This target, the response regulatory domain-containing protein from Bacteria, sets a mixed chemical problem. Its binding site puts broad, greasy aromatic side chains next to acidic and basic ones, so a binder must cover hydrophobic surface while also giving charged and polar groups suitable partners. Every structure here is a computed model, and every verdict on binding is read from such models; nothing has been measured.

Target sequence: MKASKNILIVDDDVDFVEATKLVLEKSGYHVETCMSAQACLEKMKAKVPDLIIMDVMMETDHSGFDLCREIRRNQDTKEIPILMLTAVDEKYRMNFGTAAGDESWLPVDCYIDKPVEAKVLLERINKLLG

The binder is a small helical protein of 77 residues.

Starting binder sequence: PEEVIDRIAEMAKREAPMEEINAAILELGRLAETKEELFELFDRLIARAKERGVSARNIDIVYYLTPPAIAEFEPRQ

Predicted starting complex, target first:
């Protein structure tokens, strides 16, 4: 029997978080949520997740990209896959191809533009966990 | 490169249009001769923006706009 994976969602959009949690739980994941980078760090002290879904450009005191880099510097958390969600205007959406996720600079594993279809999100999560 | 770094940090603080910030970040990246130097310049940029009081959200915008400069980077002899 495969143990259920634990996913941590870091996003300050309550409606998105609630909807996404329901989709992931229906697929068999255990889901924790937090609305800020600070809350994320506190939850990870209690329980290290198997994957992090992280919003960037949050309305909090901490940068989401700084949080990502901090996670990669900590030996206990540096290997956790990170899926980032972005919500920029279409004309500023850039192709993050091979340049994105350079481990020396922005060490994330996948970017997805919001809004995201549940099917796409689940596919990417499965690939990152697999 | 400090002049370009200062300009980008001020753009981020005043929330200049993303295309202006992007163009300046590309300019900064072209001053680097190695990939290590490129990342050092970007680290200095982030530090400068924080010193200037740029919000966490606008720091993320600066981060978000660095990949194109990385993608076009070509090391020099």
């Amino acid at each position: 029997m495969k143990a259920s994976k634990n996913i941590l969602i870091v996003d300050d959009d309550v409606d998105f978080v609630e909807a996404t949690k329901l989709v992931l739980e229906k697929s068999g994941y255990h889901v924790e949520t937090c609305m800020s980078a600070q809350a994320c760090l506190e939850k990870m002290k209690a329980k290290v997740p198997d994957l992090i879904i992280m919003d960037v450009m949050m309305e909090t005191d901490h940068s989401g990209f700084d949080l990502c880099r901090e996670i990669r510097r900590n030996q206990d958390t540096k290997e956790i896959p990170i899926l980032m969600l972005t919500a920029v205007d279409e004309k500023y959406r850039m192709n993050f191809g091979t340049a994105a996720g350079d481990e020396s600079w922005l060490p994330v594993d996948c970017y997805i533009d919001k809004p995201v279809e549940a099917k796409v999100l689940l596919e990417r999560i499965n690939k990152l966990l697999g | 490169p400090e002049e370009v770094i200062d300009r980008i940090a001020e753009m981020a603080k005043r929330e200049a249009p993303m295309e202006e910030i992007n163009a300046a970040i590309l300019e900064l990246g072209r001053l680097a001769e190695t990939k290590e130097e490129l990342f050092e310049l970007f680290d200095r940029l982030i530090a400068r923006a924080k010193e200037r009081g740029v919000s966490a959200r606008n720091i993320d915008i600066v981060y978000y706009l660095t990949p194109p400069a990385i993608a076009e980077f070509e090391p020099r002899q």

In the starting model, helices 2, 3 and 4 of the binder form the interface. Helix 3 places Phe39, Phe42 and Ile46 against the target's Trp105, and its Asp43 forms a salt bridge with the target's Arg69. Helix 4 supplies Asp60, Tyr63 and Tyr64, which reach the target's Met57, Phe65 and neighbors. Helix 2 meets the target's Tyr92. This design is the first current lead, and each variant is compared with the lead of the moment.

### Ala56Phe

After Ala56Phe, on helix 4, does the binder bind the target more or less avidly?

Prediction: Much less avidly, it seems, so the current lead stays. Ala56 rests against the target's Asp61 and His62. With Phe56 the model gives no trustworthy bound arrangement, so the contacts cannot say why.

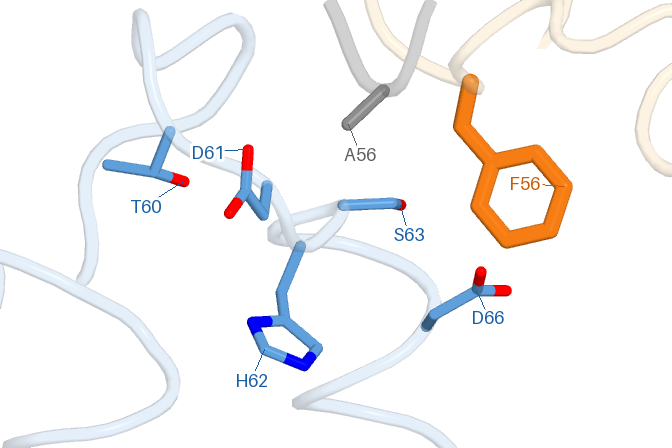
Ala56Phe laid onto the earlier design's pose, with the old side chain gray, the new one orange and target residues, including Asp61 and His62, blue. Each close-up shows one of several predicted models, with close polar atoms joined by dashes; the text goes by what most predictions agree on, which may be fewer bonds.

### Phe39Met with Asp60Glu

Can you tell me, please, whether binding to the target gets worse or better with the Phe39Met and Asp60Glu variant?

Prediction: Much worse, most likely, and the lead is kept. Phe39 covers the target's Asp102, Ser104 and Trp105. Asp60 hydrogen-bonds to Ser63 and to the backbone of Met57, Gly64 and Phe65. No reliable placement emerges for the variant, and the pair cannot be separated, so neither substitution can be blamed.

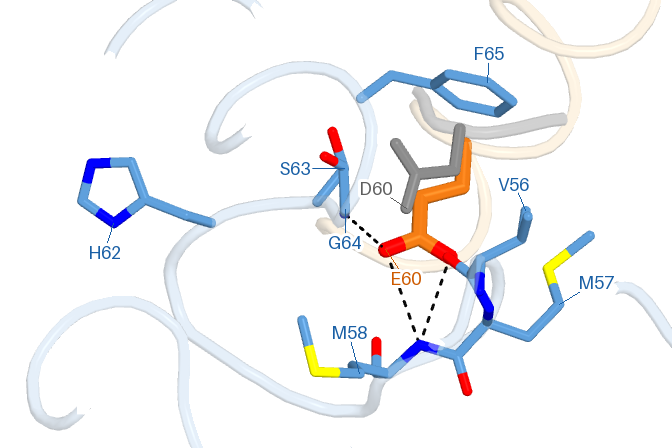
Asp60Glu beside the target's Met57, Ser63, Gly64 and Phe65.

### Asp43Glu

Is this binder improved by Asp43Glu, on helix 3?

Prediction: It appears not; nothing much changes, and the lead stands. Asp43 pairs with the target's Arg69 and touches Trp105, and Glu43 does both as well. The likely reason is that the negative charge is preserved. Elsewhere, the backbone of the binder's Glu19 gains a hydrogen bond to the target's Tyr92, without visible benefit.

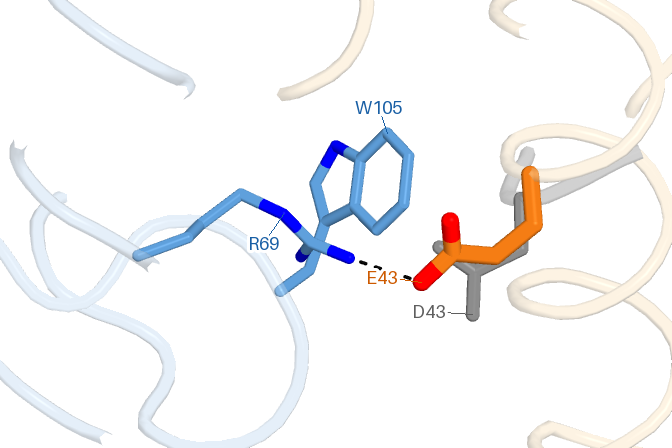
Asp43Glu beside the target's Arg69 and Trp105.

### Asn22Tyr

Could you kindly advise me whether Asn22Tyr, on helix 2, weakens or strengthens the grip of this binder on the target?

Prediction: Neither; the grip is essentially unchanged, and the lead remains. Asn22 has only a marginal contact with the target's Met94, and Tyr22 has no lasting contact at all. Little was at stake here, which probably explains the result.

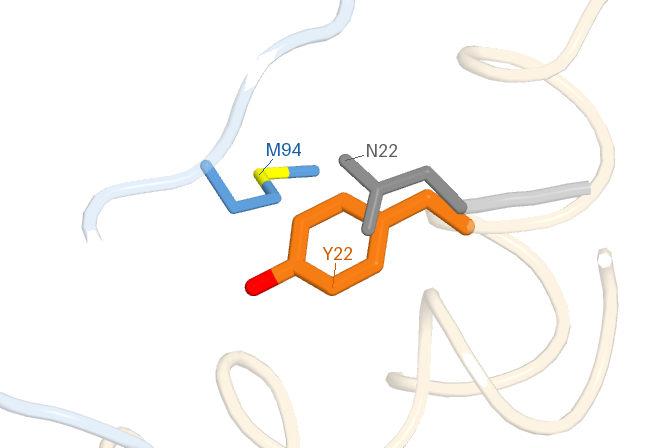
Asn22Tyr near the target's Met94.

### Met18Ala with Asp43Tyr

If the binder carried Met18Ala and Asp43Tyr, would its binding to the target get stronger?

Prediction: No, it would weaken instead, so the lead is retained. Ala18 still touches the target's Tyr92. Tyr43 keeps Trp105, hydrogen-bonds to Arg69 and to the backbone of Ser104, but gives up the salt bridge. Asp60 and Tyr64 also lose their contact with Met57. A neutral tyrosine cannot balance arginine's charge, which may contribute, though the two substitutions are not separated.

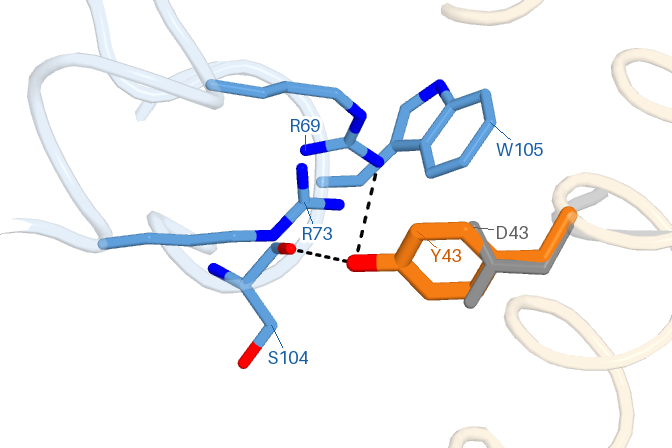
Asp43Tyr beside the target's Arg69, Arg73, Ser104 and Trp105.

### Pro67His

After Pro67His, on helix 4, does the binder bind the target more or less avidly?

Prediction: More avidly, it seems, and this variant becomes the current lead. Pro67 lies against the target's Phe96 and Leu106. His67 keeps Leu106, reaches Phe65, Met94 and Tyr111, and hydrogen-bonds to Tyr111. The gain probably comes from a side chain that is both aromatic and polar, where proline's offers no hydrogen bond.

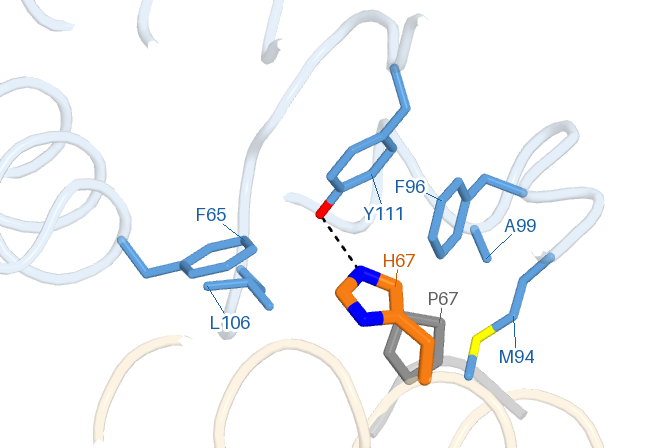
Pro67His among target residues including Phe65, Met94, Leu106 and Tyr111.

### Tyr63Phe

Can you tell me, please, whether binding to the target gets worse or better with the Tyr63Phe variant?

Prediction: Worse, most likely, so the Pro67His lead stays. Tyr63, on helix 4, touches the target's Phe65, Asp66, Arg69, Trp105 and Leu106, and Phe63 touches all five too. What disappears is the hydrogen bonding to Asp66 and Arg69. Since only the hydroxyl is removed, its polar contacts are the likely loss.

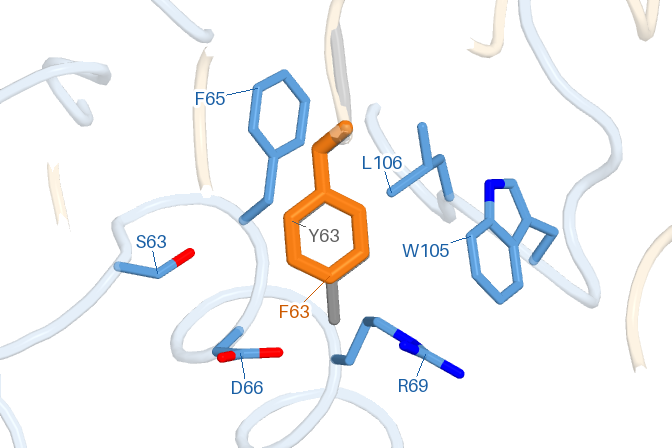
Tyr63Phe beside the target's Asp66, Arg69, Trp105 and other neighbors.

### Met18Glu with Thr66Ile

Is this binder improved by Met18Glu and Thr66Ile?

Prediction: It appears not; binding worsens greatly, and the lead is unchanged. On helix 2, Met18 covers the target's Val88 and Tyr92, while Glu18 keeps only Tyr92. On helix 4, Ile66 sits more firmly against Trp105 than Thr66 does. Asp60 loses its hydrogen bond to the backbone of Met57, and Tyr64 leaves Thr86. A charged side chain suits greasy Val88 poorly, a plausible factor, but the pair is tested only together.

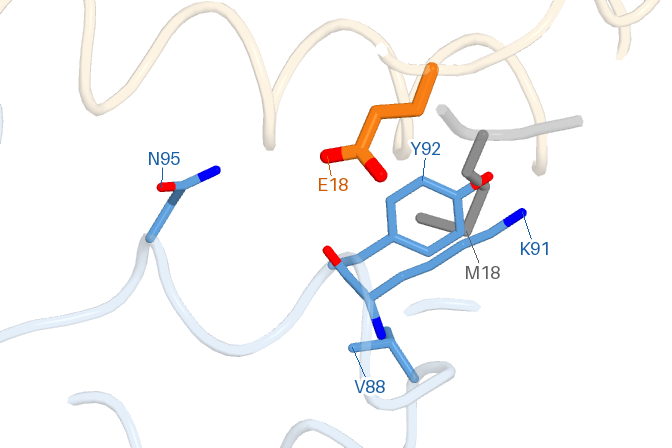
Met18Glu near the target's Val88, Lys91, Tyr92 and Asn95.

### Phe42Trp with Ile61Trp

Could you kindly advise me whether Phe42Trp and Ile61Trp weaken or strengthen the grip of this binder on the target?

Prediction: Neither; the grip is about the same, and the lead holds. Trp42, on helix 3, keeps Phe42's contact with the target's Trp105. Trp61, on helix 4, keeps Met57 and adds Val88 and Tyr92, while Tyr64 loses Thr86. The extra aromatic surface brings no net gain, perhaps because of that loss.

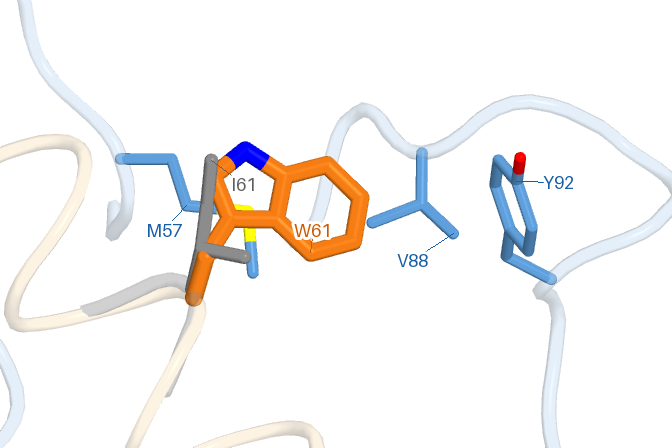
Ile61Trp beside the target's Met57, Val88 and Tyr92.

### Ile59Lys with Pro68Met

If the binder carried Ile59Lys and Pro68Met, both on helix 4, would its binding to the target get stronger?

Prediction: No, it would weaken, and the lead is kept. Ile59 has a slight contact with the target's Ser63; Lys59 instead forms a salt bridge with Asp66. Met68 keeps Pro68's contact with Met94 and adds Tyr92. However, the binder's Lys50 loses its own salt bridge with Asp66. One charge pair seems to replace another rather than add to it, though this alone does not explain a decline.

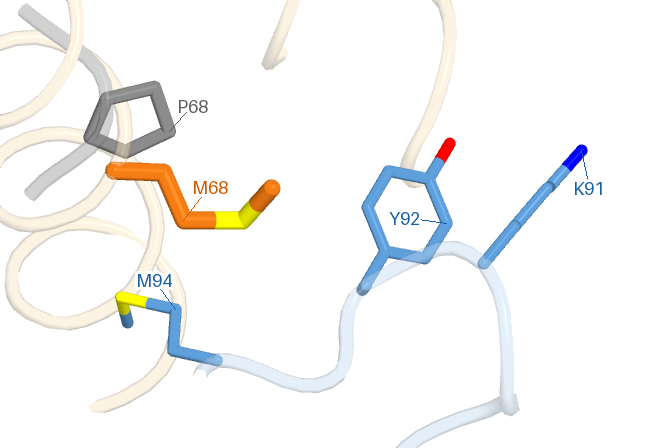
Pro68Met beside the target's Lys91, Tyr92 and Met94.

### Met18Glu with Leu65Arg

After Met18Glu and Leu65Arg, does the binder bind the target more or less avidly?

Prediction: Less avidly, it seems, so the lead stays. Met18 covers the target's Val88 and Tyr92, and Glu18 holds neither steadily. Leu65, on helix 4, has no lasting contact, and Arg65 only grazes Tyr92. Losing methionine's hydrophobic cover is the likelier cause, but the pair leaves this unproven.

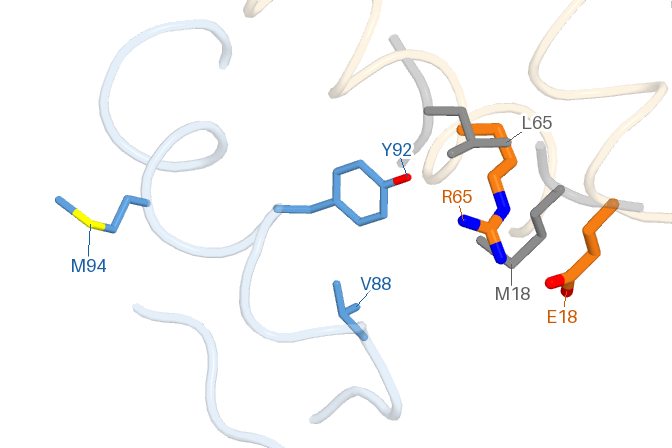
Met18Glu and Leu65Arg near the target's Val88, Tyr92 and Met94.

### Asn22Glu with Ala56Phe

Can you tell me, please, whether binding to the target gets worse or better with the Asn22Glu and Ala56Phe variant?

Prediction: Better, most likely, and this variant becomes the current lead, with His67 still in place. Glu22 makes a faint contact with the target's Tyr92, where Asn22 has none that lasts. Phe56 keeps Asp61 and His62 and adds Ser63, a larger surface that may help. Ala56Phe alone fared badly on the starting design; whether His67 or Glu22 accounts for the difference is unknown.

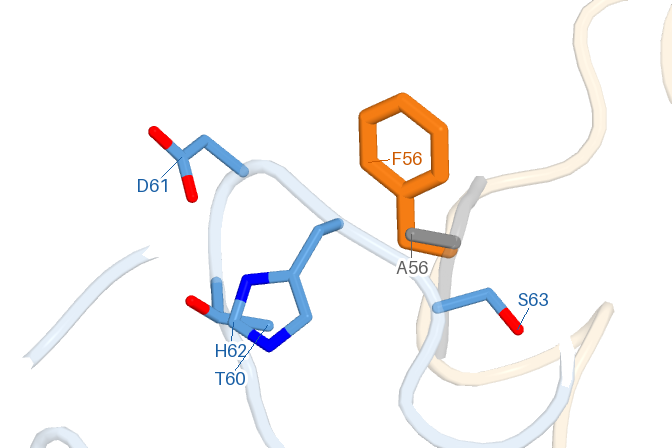
Ala56Phe beside the target's Thr60, Asp61, His62 and Ser63.

### Asp43Glu with Ile70Met

Is this binder improved by Asp43Glu and Ile70Met?

Prediction: It appears not; binding worsens greatly, and the lead remains. Asp43 pairs with the target's Arg69, and Ile70, on helix 4, touches Trp105. The variant yields no dependable bound model, so neither the cause nor the culprit can be read from contacts.

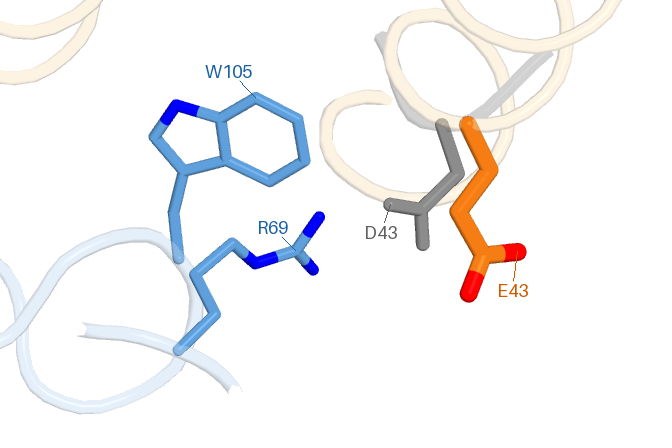
Asp43Glu laid onto the earlier design's pose, near the target's Arg69 and Trp105.

### Ala16Leu with Asp43Glu

Could you kindly advise me whether Ala16Leu and Asp43Glu weaken or strengthen the grip of this binder on the target?

Prediction: They weaken it greatly, and the lead is retained. Ala16 lies in a loop without lasting target contact, while Asp43 holds Arg69 and Trp105. Again the bound position cannot be trusted, and the pair leaves responsibility open.

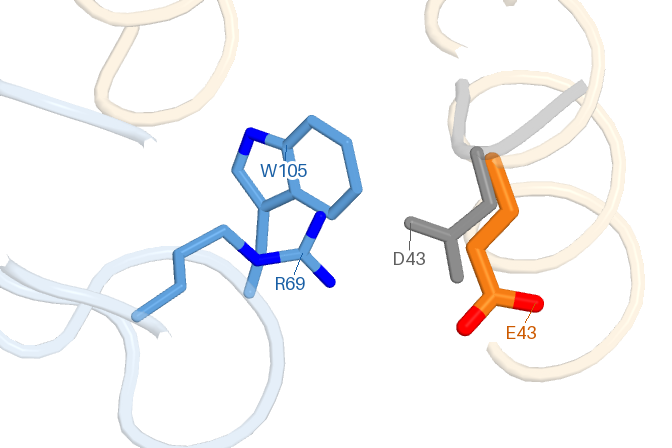
Asp43Glu, from the variant with Ala16Leu, laid onto the earlier design's pose near the target's Arg69 and Trp105.

### Ile70Met with Glu74Ala

If the binder carried Ile70Met and Glu74Ala, would its binding to the target get stronger?

Prediction: No, it would weaken greatly, so the lead stands. Ile70 touches the target's Trp105; Glu74, in a loop, has no steady contact. Methionine is also hydrophobic, so simple polarity offers no explanation, and the model settles on no believable pose.

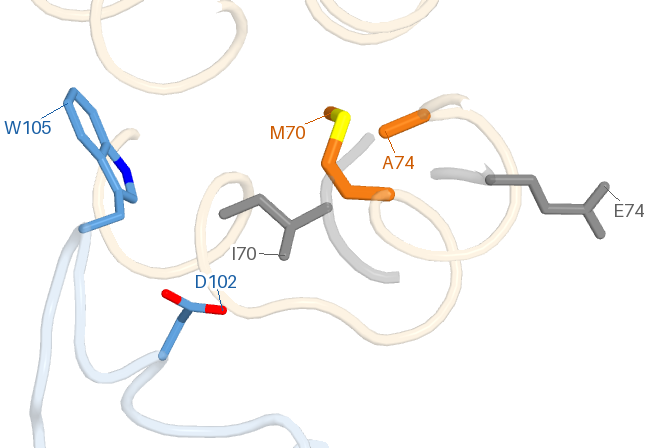
Ile70Met and Glu74Ala laid onto the earlier design's pose, near the target's Asp102 and Trp105.

### Val4Ile with Asp43Glu

After Val4Ile and Asp43Glu, does the binder bind the target more or less avidly?

Prediction: Much less avidly, it seems, and the lead is kept. Val4, on helix 1, is away from the interface; Asp43 is in it, at Arg69 and Trp105. With no reliable arrangement to inspect, the contacts cannot apportion the loss.

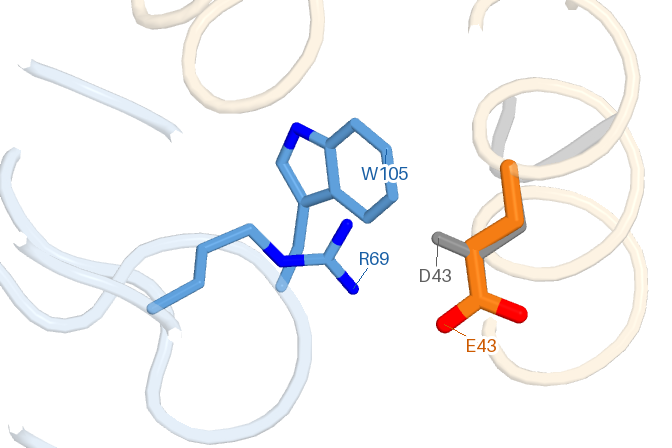
Asp43Glu, from the variant with Val4Ile, laid onto the earlier design's pose near the target's Arg69 and Trp105.

### Asp43Glu alone, on the current lead

Can you tell me, please, whether binding to the target gets worse or better with the Asp43Glu variant?

Prediction: Much worse, most likely, and the lead is unchanged. This substitution made little difference on the starting design, yet here it is enough by itself to lose a credible pose. Charge is the same in both residues, so charge cannot be the reason, and the contacts offer no other.

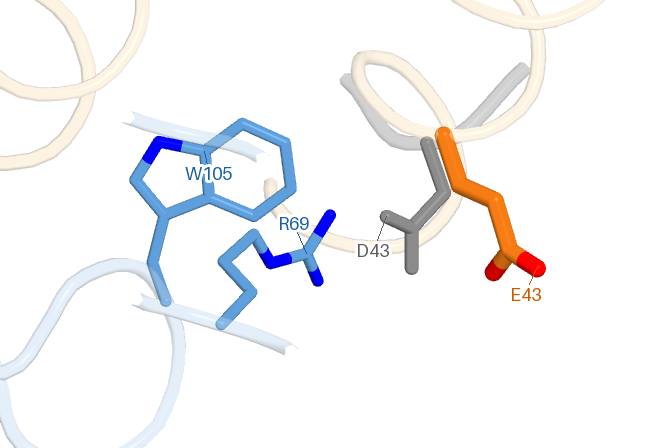
Asp43Glu by itself, laid onto the earlier design's pose near the target's Arg69 and Trp105.

### Asp43Asn with Lys50Arg

Is this binder improved by Asp43Asn and Lys50Arg, both on helix 3?

Prediction: It appears not; binding worsens greatly, and the lead stays. Asn43 still touches the target's Trp105 and hydrogen-bonds to Arg69, but the salt bridge is gone. Arg50 preserves Lys50's salt bridge with Asp66. Tyr64 loses Thr86. Neutral asparagine cannot match arginine's charge, a likely contributor, though the pair is not separated.

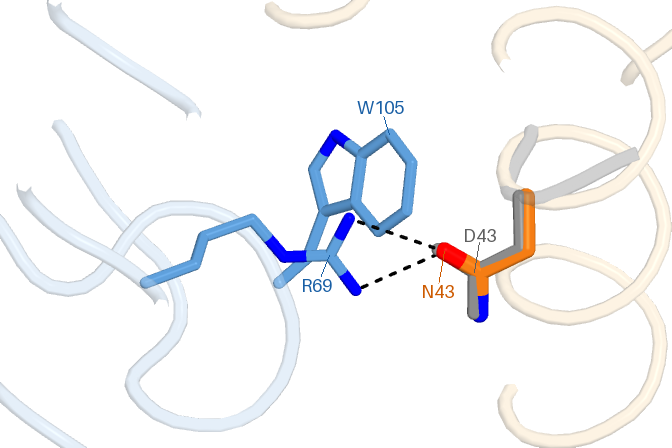
Asp43Asn beside the target's Arg69 and Trp105.

### The overall best

The best design carries Asn22Glu, Ala56Phe and Pro67His, and is predicted to bind far better than the starting design.

Final binder sequence: PEEVIDRIAEMAKREAPMEEIEAAILELGRLAETKEELFELFDRLIARAKERGVSFRNIDIVYYLTHPAIAEFEPRQ

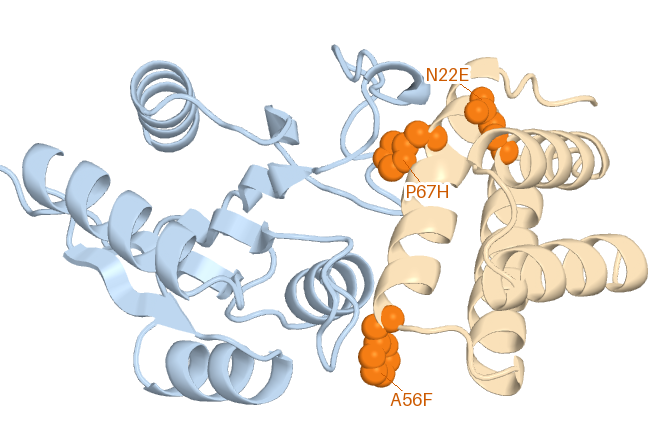
The whole final complex, with the target pale blue, the binder pale orange and the side chains that differ from the start shown as orange spheres.

### What this target wants from a binder

The predictions favor a binder that joins aromatic cover to well-placed polar groups. The clearest evidence comes from substitutions tested alone. Position 63 wants tyrosine, whose ring covers the target's Trp105 region and whose hydroxyl serves Asp66 and Arg69. Position 67 favors histidine over proline, with a hydrogen bond to Tyr111.

Position 43, facing Arg69, favors aspartate. Glutamate is tolerated in the starting design but not in the final one, so equal charge does not guarantee equal fit. The neutral replacements, tyrosine and asparagine, both do worse, though always alongside another substitution.

Other lessons are less certain. Position 18 seems to want methionine against Val88 and Tyr92; alanine and glutamate appear only in weaker pairs. Phenylalanine at 56 helps when it arrives with Glu22 on the His67 design, but not alone on the start. Isoleucine at 70 looks safer than methionine, again judged only from pairs. Tryptophan at 42 and 61 together gains nothing.

What to avoid, then, is removing Tyr63's hydroxyl, neutralizing position 43, placing a charge at position 18, or expecting a new salt bridge to Asp66 to add to the one Lys50 already makes.